# Nanobody variants against a DUF2605 domain-containing protein

The target is a DUF2605 domain-containing protein from Cyanobacteriota.

Target sequence: MPPDHPDNEADTQATLLAQVLSPLLDDFQYWFQRSLTLLEAGPLQGTSAEDQAKLLTRVQQAMAETQTAASLLAVTDGQVGVDPAQVMHWHALVAECWVVARRHRSLSS

Starting nanobody, numbered sequentially along the chain: DVQLVESGGGLVQAGGSLRLSCAASGFTIDDYYMYWGRQAPGKGREWVSGISGFASRPAYASSVKGRFTISRDNAKNTLYLQMNNLKPEDTALYYCARLTFDASYNKLLLYWGQGTQVTVSS

A model of the two together, with the target as the first chain:
């Protein structure tokens, strides 16, 4: 039987969101780690030293936050959720890191 | 309007293969986390696979890893699921989904298409 109410059953939606949150948090940690490696390797082209230092601090904090969230999700078997606004903050930060990395690469060529 | 339309399901013998498609309209799939889920008869919905919008980094449920491959074609705005070595327990309604943030209610939501039936005979 086809599902015809994708957002109308709170338990089904919540259960499935818990299942997708774990790989989503892993993806954030993966990209934050790659971003830390880049930000710590040296001055970036196209980004001021001040902005680079601020971004580094924000990514360090986000890495700690996502590691904690992933651990809590795992040990509680999905009973401890993650604030949706926090998820979108991490998503936006990954996107920002991508912009900075692309800019650096294009200017260094 | 956001729409997700799945296709490519059917009846297949165990060990066989199918390729599912999810045609998206009303948004650009490369901007979003996209997922495949499934619902077997008499069971709840289950996550199968996901792919990030900006990195094309796939993830899989353990039950399908090594057998299923998620991909997308941004030019066609279409998500795919290649299913190999199908088993009877893969029988389900398969649907794609987009992760959406509803800022007005501070909620994450999965929007699903209507699904395409996959039936694997033993």
């Amino acid at each position: 039987m086809p599902p015809d109410h994708p957002d109308n059953e709170a338990d089904t939606q919540a259960t499935l969101l818990a299942q997708v949150l774990s790989p989503l948090l892993d993806d954030f940690q993966y990209w934050f780690q790659r971003s830390l490696t880049l930000l710590e390797a040296g001055p970036l082209q196209g980004t001021s030293a001040e902005d680079q230092a601020k971004l580094l601090t924000r990514v360090q904090q986000a890495m700690a936050e996502t590691q904690t969230a992933a651990s809590l999700l795992a040990v509680t078997d999905g009973q401890v959720g993650v604030d949706p606004a926090q998820v979108m903050h991490w998503h936006a930060l990954v996107a920002e890191c991508w912009v900075v990395a692309r800019r650096h690469r294009s200017l260094s060529s | 309007d956001v729409q997700l339309v799945e296709s490519g399901g059917g009846l297949v013998q165990a060990g066989g293969s199918l390729r599912l498609s999810c045609a998206a309209s009303g948004f650009t799939i490369d901007d979003y986390y996209m997922y495949w889920g499934r619902q077997a008869p008499g069971k709840g919905r289950e996550w199968v696979s996901g792919i990030s919008g900006f990195a094309s980094r796939p993830a899989y449920a353990s039950s399908v890893k090594g057998r299923f491959t998620i991909s997308r074609d941004n030019a066609k705005n279409t998500l795919y699921l290649q299913m190999n070595n199908l088993k009877p327990e893969d029988t389900a309604l398969y649907y794609c989904a987009r992760l959406t943030f509803d800022a007005s209610y501070n909620k994450l939501l999965l929007y699903w298409g209507q699904g395409t039936q996959v039936t694997v005979s033993s």

All structures and binding effects here are model predictions, and experiments might show something different.

## The CDR loops

The first variant combines A55G in CDR2 with A103S in CDR3 and is a better predicted binder than the start. Ala55 rests against the target's Trp31 and Trp98, whereas glycine only grazes them, and the binder's Phe54 now reaches Trp31. Removing the methyl may make room for that ring. Position 103 has no lasting contact either way, but neither swap can be credited alone. Both carry forward in the running best.

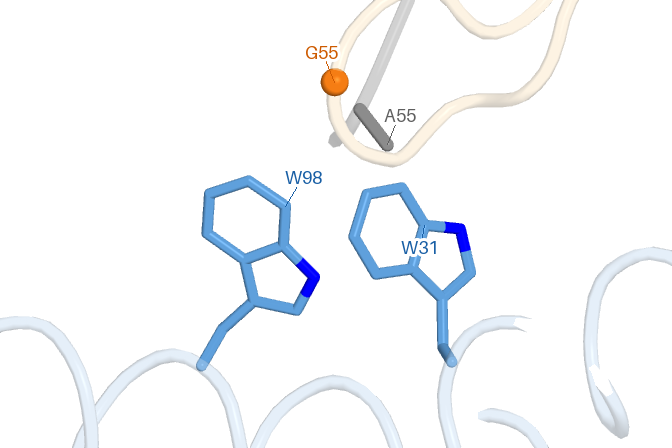
A55G beside target Trp31 and Trp98, with the old side chain gray, the new one orange and target residues blue. Here and below, any dashes link polar atoms that lie close in one sampled model; the description keeps to bonds found in a majority of the models.

D30S, in CDR1, comes out about level in the prediction. Neither aspartate nor serine engages the target steadily, so the charge seems to matter little here. The running best keeps Asp30.

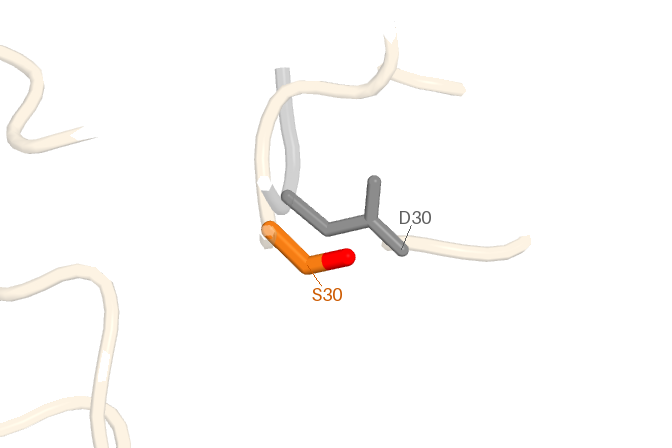
D30S, with no target residue close enough to draw.

Pairing R57K in CDR2 with N106D in CDR3 gives a much poorer predicted binder. Arg57 forms salt bridges with target Asp26 and Asp27 and lies against Tyr30. The binder's Asn106 sits on target Pro84 and hydrogen-bonds to Asp83 and the Ala85 backbone. The variant cannot be placed reliably on the target. Lysine's shorter reach or a new negative charge near Asp83 could be responsible, but the pair cannot separate them.

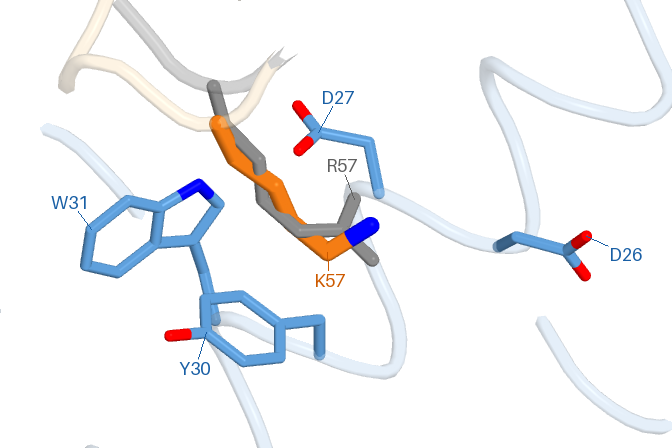
R57K with target Asp26, Asp27, Tyr30 and Trp31.

## CDR3 against the target's Pro84 and Leu16 patches

F101R underperforms badly in silico. Phe101 covers target Pro84, Ala85 and Met88, and arginine lets go of Pro84. The binder also loses Phe54's contact with target Ala95 and Asn106's bond to the Ala85 backbone. A flexible, charged side chain is probably a poor substitute for a ring on this nonpolar patch.

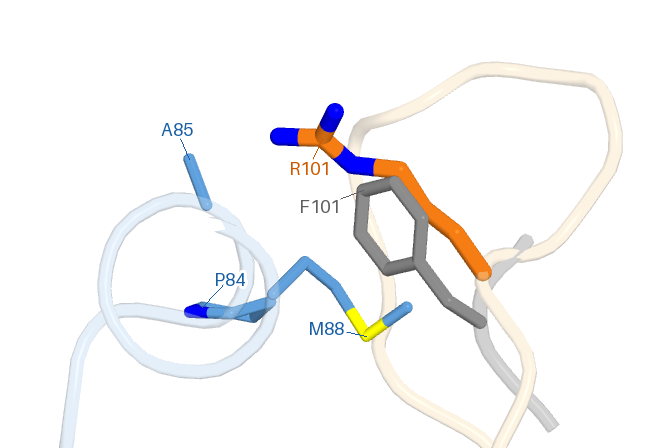
F101R with target Pro84, Ala85 and Met88.

With L110H, the design comes out behind in the prediction. Leu110 nestles against Leu16, Leu17 and Val20 on a target helix, while its backbone hydrogen-bonds to Gln13. Histidine only brushes Leu17 and Val20, and the nanobody moves, separating its Tyr33 from target His91 and its Asn106 from target Asp83 and Pro84. The polar ring seems ill suited to this aliphatic surface.

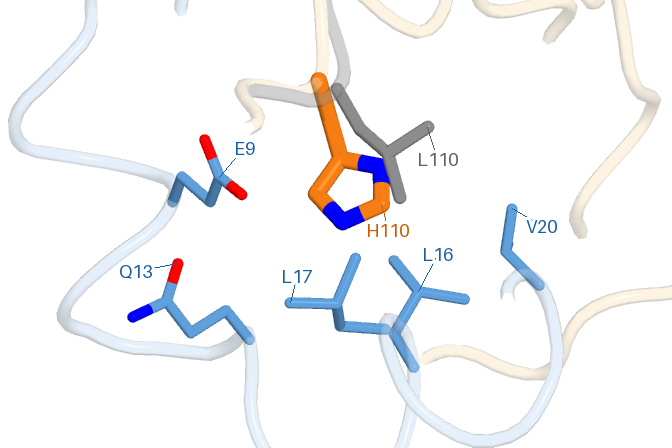
L110H with target Glu9, Gln13, Leu16, Leu17 and Val20.

N106F is a far poorer predicted binder than the running best. Phenylalanine cannot reproduce asparagine's hydrogen bonds to target Asp83 and Ala85, and it hardly meets Pro84. Packing loosens elsewhere too, including between binder Phe101 and target Ala85.

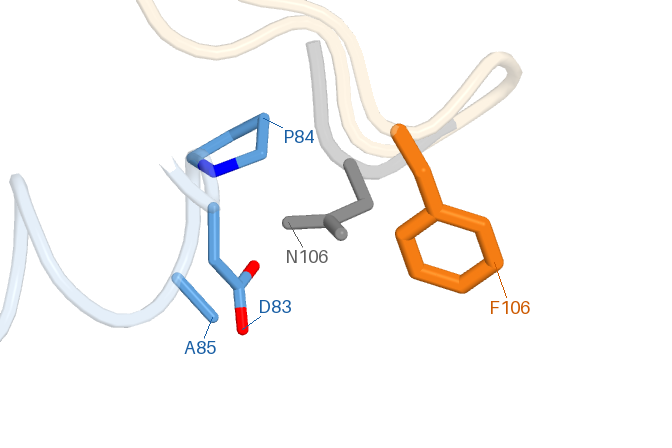
N106F with target Asp83, Pro84 and Ala85.

N106I, at the same position, falls far behind in the prediction. The hydrogen bonds again disappear, isoleucine only skims target Pro84, and binder Phe101 leaves Pro84 and Ala85. Since a smaller hydrophobe also fares badly, the site probably favors a compact polar group.

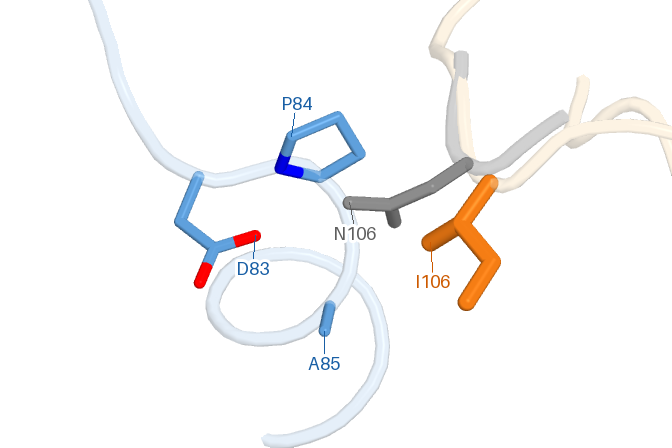
N106I with target Asp83, Pro84 and Ala85.

## The CDR2 backbone and the hydrophobic contacts

S56G, in CDR2, outperforms the running best in silico and is carried forward. Neither residue holds a contact with the target. Elsewhere, binder Leu99 gains target Leu24, while binder Phe101 loses Pro84 and Ala85, and Asn106 loses its bond to target Asp83. These contacts do not explain the gain, though glycine may let the loop adopt a more comfortable conformation.

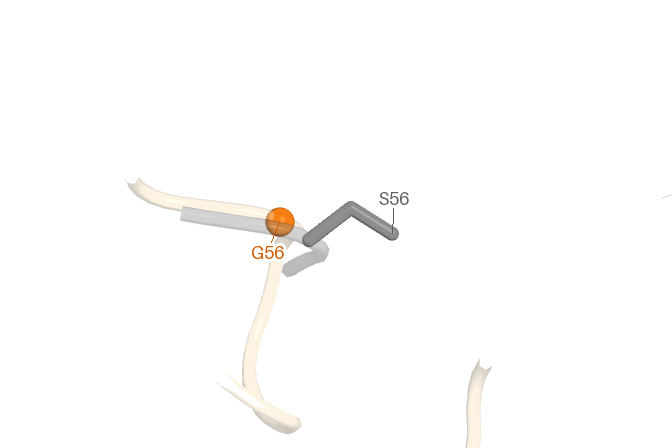
S56G, with no target residue near enough to show.

The CDR3 swap L108R makes a much poorer predicted binder. Leu108 bridges target Leu17, Pro84 and Val87, whereas arginine lies against Asn8 and Gln13. The nanobody settles differently: its Asp30 and Asp31 form salt bridges with target Arg102, but its Phe54 leaves target His91 and Val94, and its Ser52 loses a hydrogen bond to target Asp27. The hydrophobic site presumably cannot accommodate a charge.

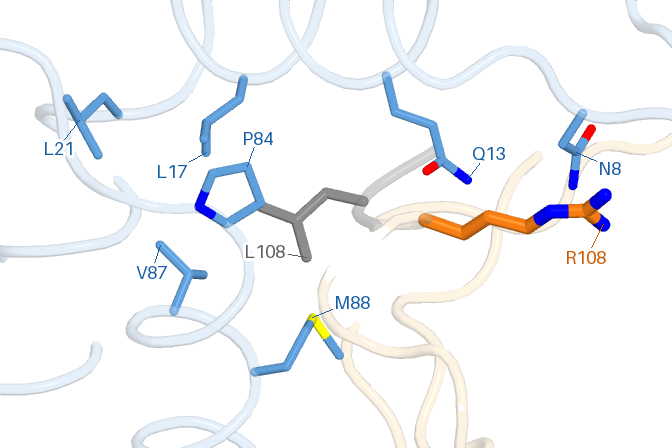
L108R with target Asn8, Gln13, Leu17, Leu21, Pro84, Val87 and Met88.

L110F underperforms in silico. Locally it looks reasonable, keeping the backbone bond to target Gln13 and the contacts with Leu16 and Leu17, and adding Val20, which leucine misses in this running best. Across the interface, however, binder Phe54 loses target His91, Val94 and Ala95. The larger ring may fit only at the expense of CDR2 packing.

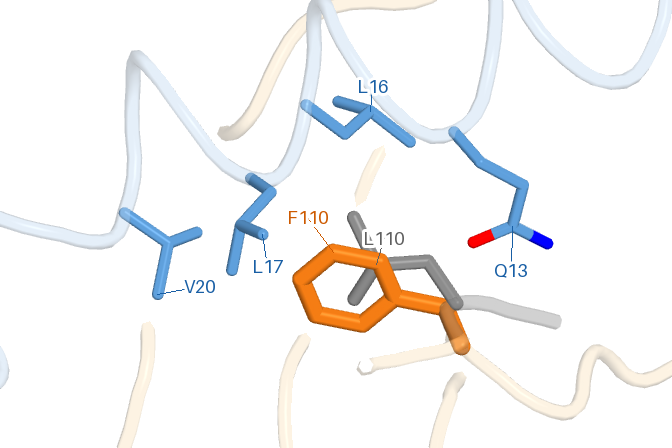
L110F with target Gln13, Leu16, Leu17 and Val20.

In CDR2, F54I comes out behind in the prediction. Phe54 lies among target Trp31, His91, Val94, Ala95 and Trp98, with a backbone hydrogen bond to Trp31. Isoleucine retains Val94, Ala95 and Trp98 but gives up Trp31 and His91. Some CDR3 contacts return, apparently too little to make up for the span of the aromatic ring.

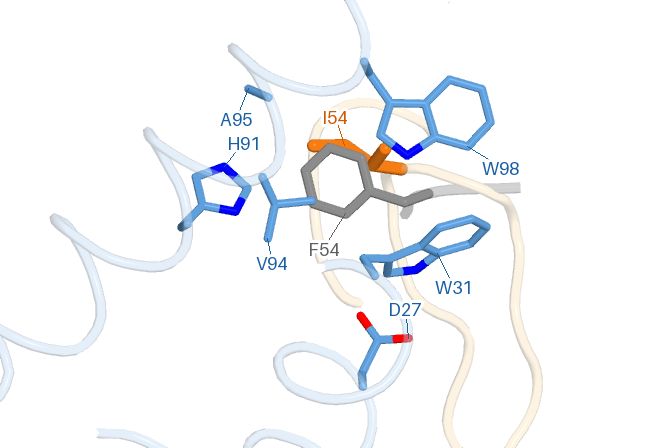
F54I with target Asp27, Trp31, His91, Val94, Ala95 and Trp98.

## CDR3 around the target's Val87 and Met88

S103G underperforms by a wide margin in silico. Serine makes only glancing contact with target Met88, and glycine makes none that lasts. Binder Ser52 and Leu99 lose target Asp27 and Leu24, respectively, although binder Asn106 regains its bond to Asp83. The local contact hardly explains so large an effect; added flexibility in CDR3 is one possibility.

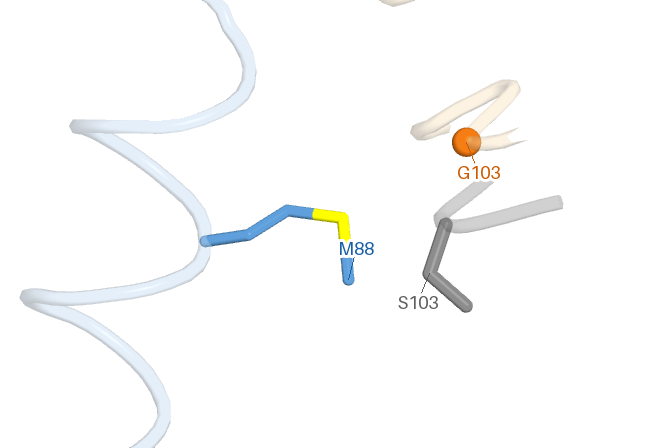
S103G with target Met88.

L108F yields a poorer predicted binder. The ring keeps leucine's partners, target Leu17, Pro84 and Val87, and adds Leu21. Surrounding contacts rearrange: binder Phe101 recovers target Pro84 and Ala85, binder Leu99 trades Leu24 for Val20, and binder Tyr33 loses His91. The chemistry suits the site, but the extra bulk may disturb how its neighbors sit.

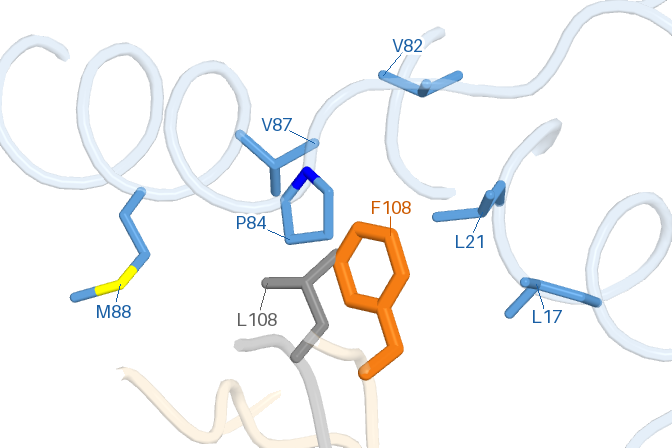
L108F with target Leu17, Leu21, Val82, Pro84, Val87 and Met88.

Together, N106V and L109K come out far behind in the prediction. Asn106, which in this running best leans on target Ala85 and Met88, becomes a valine that scarcely reaches Pro84. Lysine loses Leu109's faint contact with target Gln13. The earlier hydrophobic swaps at 106 make valine the likelier cause, though lysine may contribute.

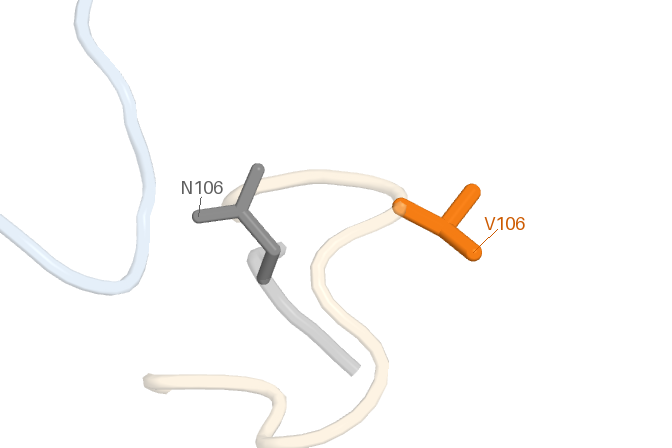
N106V, with the old binder laid onto the new pose and no target residue close enough to draw.

## CDR2 beside the target's His91

G53P is a better predicted binder and becomes the running best. Glycine has no stable partner, and proline only lightly meets target His91. Farther off, binder Phe101 regains target Pro84 and Ala85, and binder Asn106 bonds to Asp83 again, while binder Tyr111 leaves target Pro2. With so little direct contact, proline may act by stiffening the loop next to Phe54.

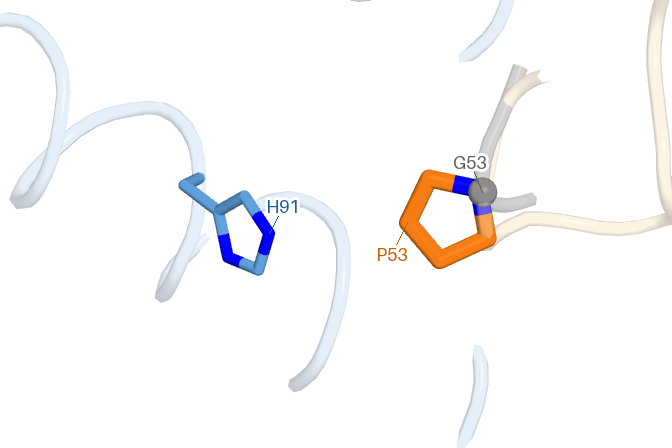
G53P with target His91.

Next door, F54H underperforms severely in silico. Of phenylalanine's partners, target Trp31, His91, Val94, Ala95 and Trp98, histidine keeps only Trp98. Taken with the milder loss for isoleucine, this suggests that the pocket needs hydrophobicity first and a broad ring as well.

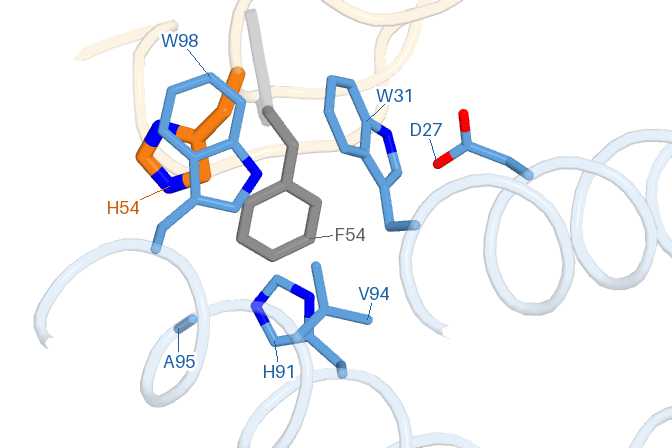
F54H with target Asp27, Trp31, His91, Val94, Ala95 and Trp98.

## CDR3 along the target's Gln13 helix

L110Y gives a far poorer predicted binder. Leucine lies against target Leu16, Leu17 and Val20, but the tyrosine variant has no dependable placement from which to read contacts. Histidine, phenylalanine and tyrosine all trail leucine here, suggesting that rings fit this surface poorly.

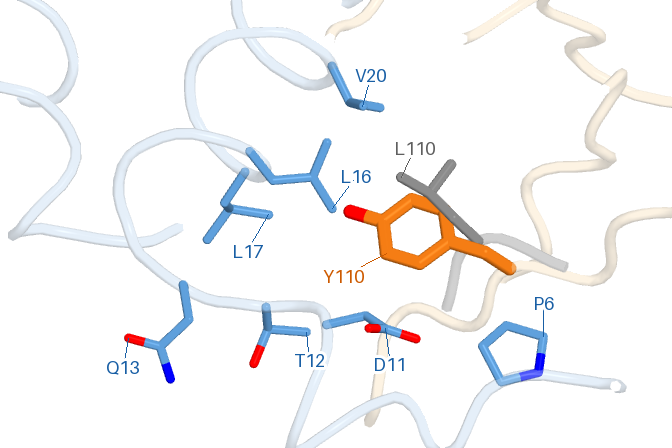
L110Y with target Pro6, Asp11, Thr12, Gln13, Leu16, Leu17 and Val20.

L109I leaves the prediction essentially unchanged. Both isomers merely graze target Gln13, as would suit a peripheral position, and the running best keeps leucine.

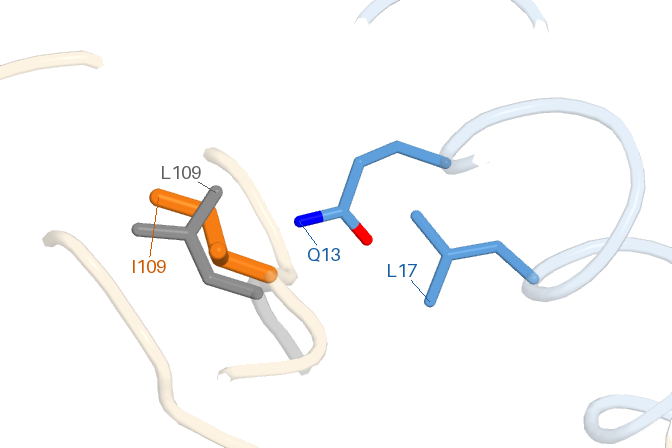
L109I with target Gln13 and Leu17.

## The whole interface

The best design overall carries G53P, A55G, S56G and A103S. It is a far better predicted binder than the start, with a confidently modelled interface.

Final sequence: DVQLVESGGGLVQAGGSLRLSCAASGFTIDDYYMYWGRQAPGKGREWVSGISPFGGRPAYASSVKGRFTISRDNAKNTLYLQMNNLKPEDTALYYCARLTFDSSYNKLLLYWGQGTQVTVSS

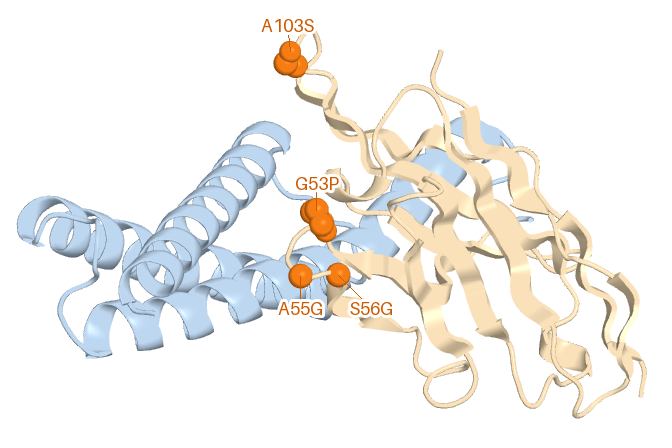
The final complex, with the target pale blue, the binder pale orange and side chains that differ from the start as orange spheres.

The predictions favor a binder that covers this target's nonpolar patches with closely fitted side chains. That means phenylalanine at 54 for the pocket around target Trp31 and Trp98, phenylalanine at 101 over Pro84, Ala85 and Met88, leucine at 108 against Pro84 and Val87, and leucine at 110 along Leu16, Leu17 and Val20. The binder's Tyr33, Tyr35, Arg45, Trp47, Leu99 and Trp112 line the target's helical stretch from Leu16 to Phe28, though no variant tests them.

For polar contacts, the predictions favor asparagine at 106 beside target Asp83 and the Ala85 backbone. Binder Arg57 pairs with target Asp26 and Asp27, although no swap isolates its role, and binder Tyr33 and Ser52 also hydrogen-bond to Asp27.

The favored swaps themselves make little contact, so they probably work through loop shape: Pro53, Gly55 and Gly56 around Phe54, with Ser103 in CDR3. The changes to avoid, by these predictions, are arginine at 101 or 108, rings at 108 or 110, a smaller or more polar residue at 54, hydrophobes at 106 and glycine at 103.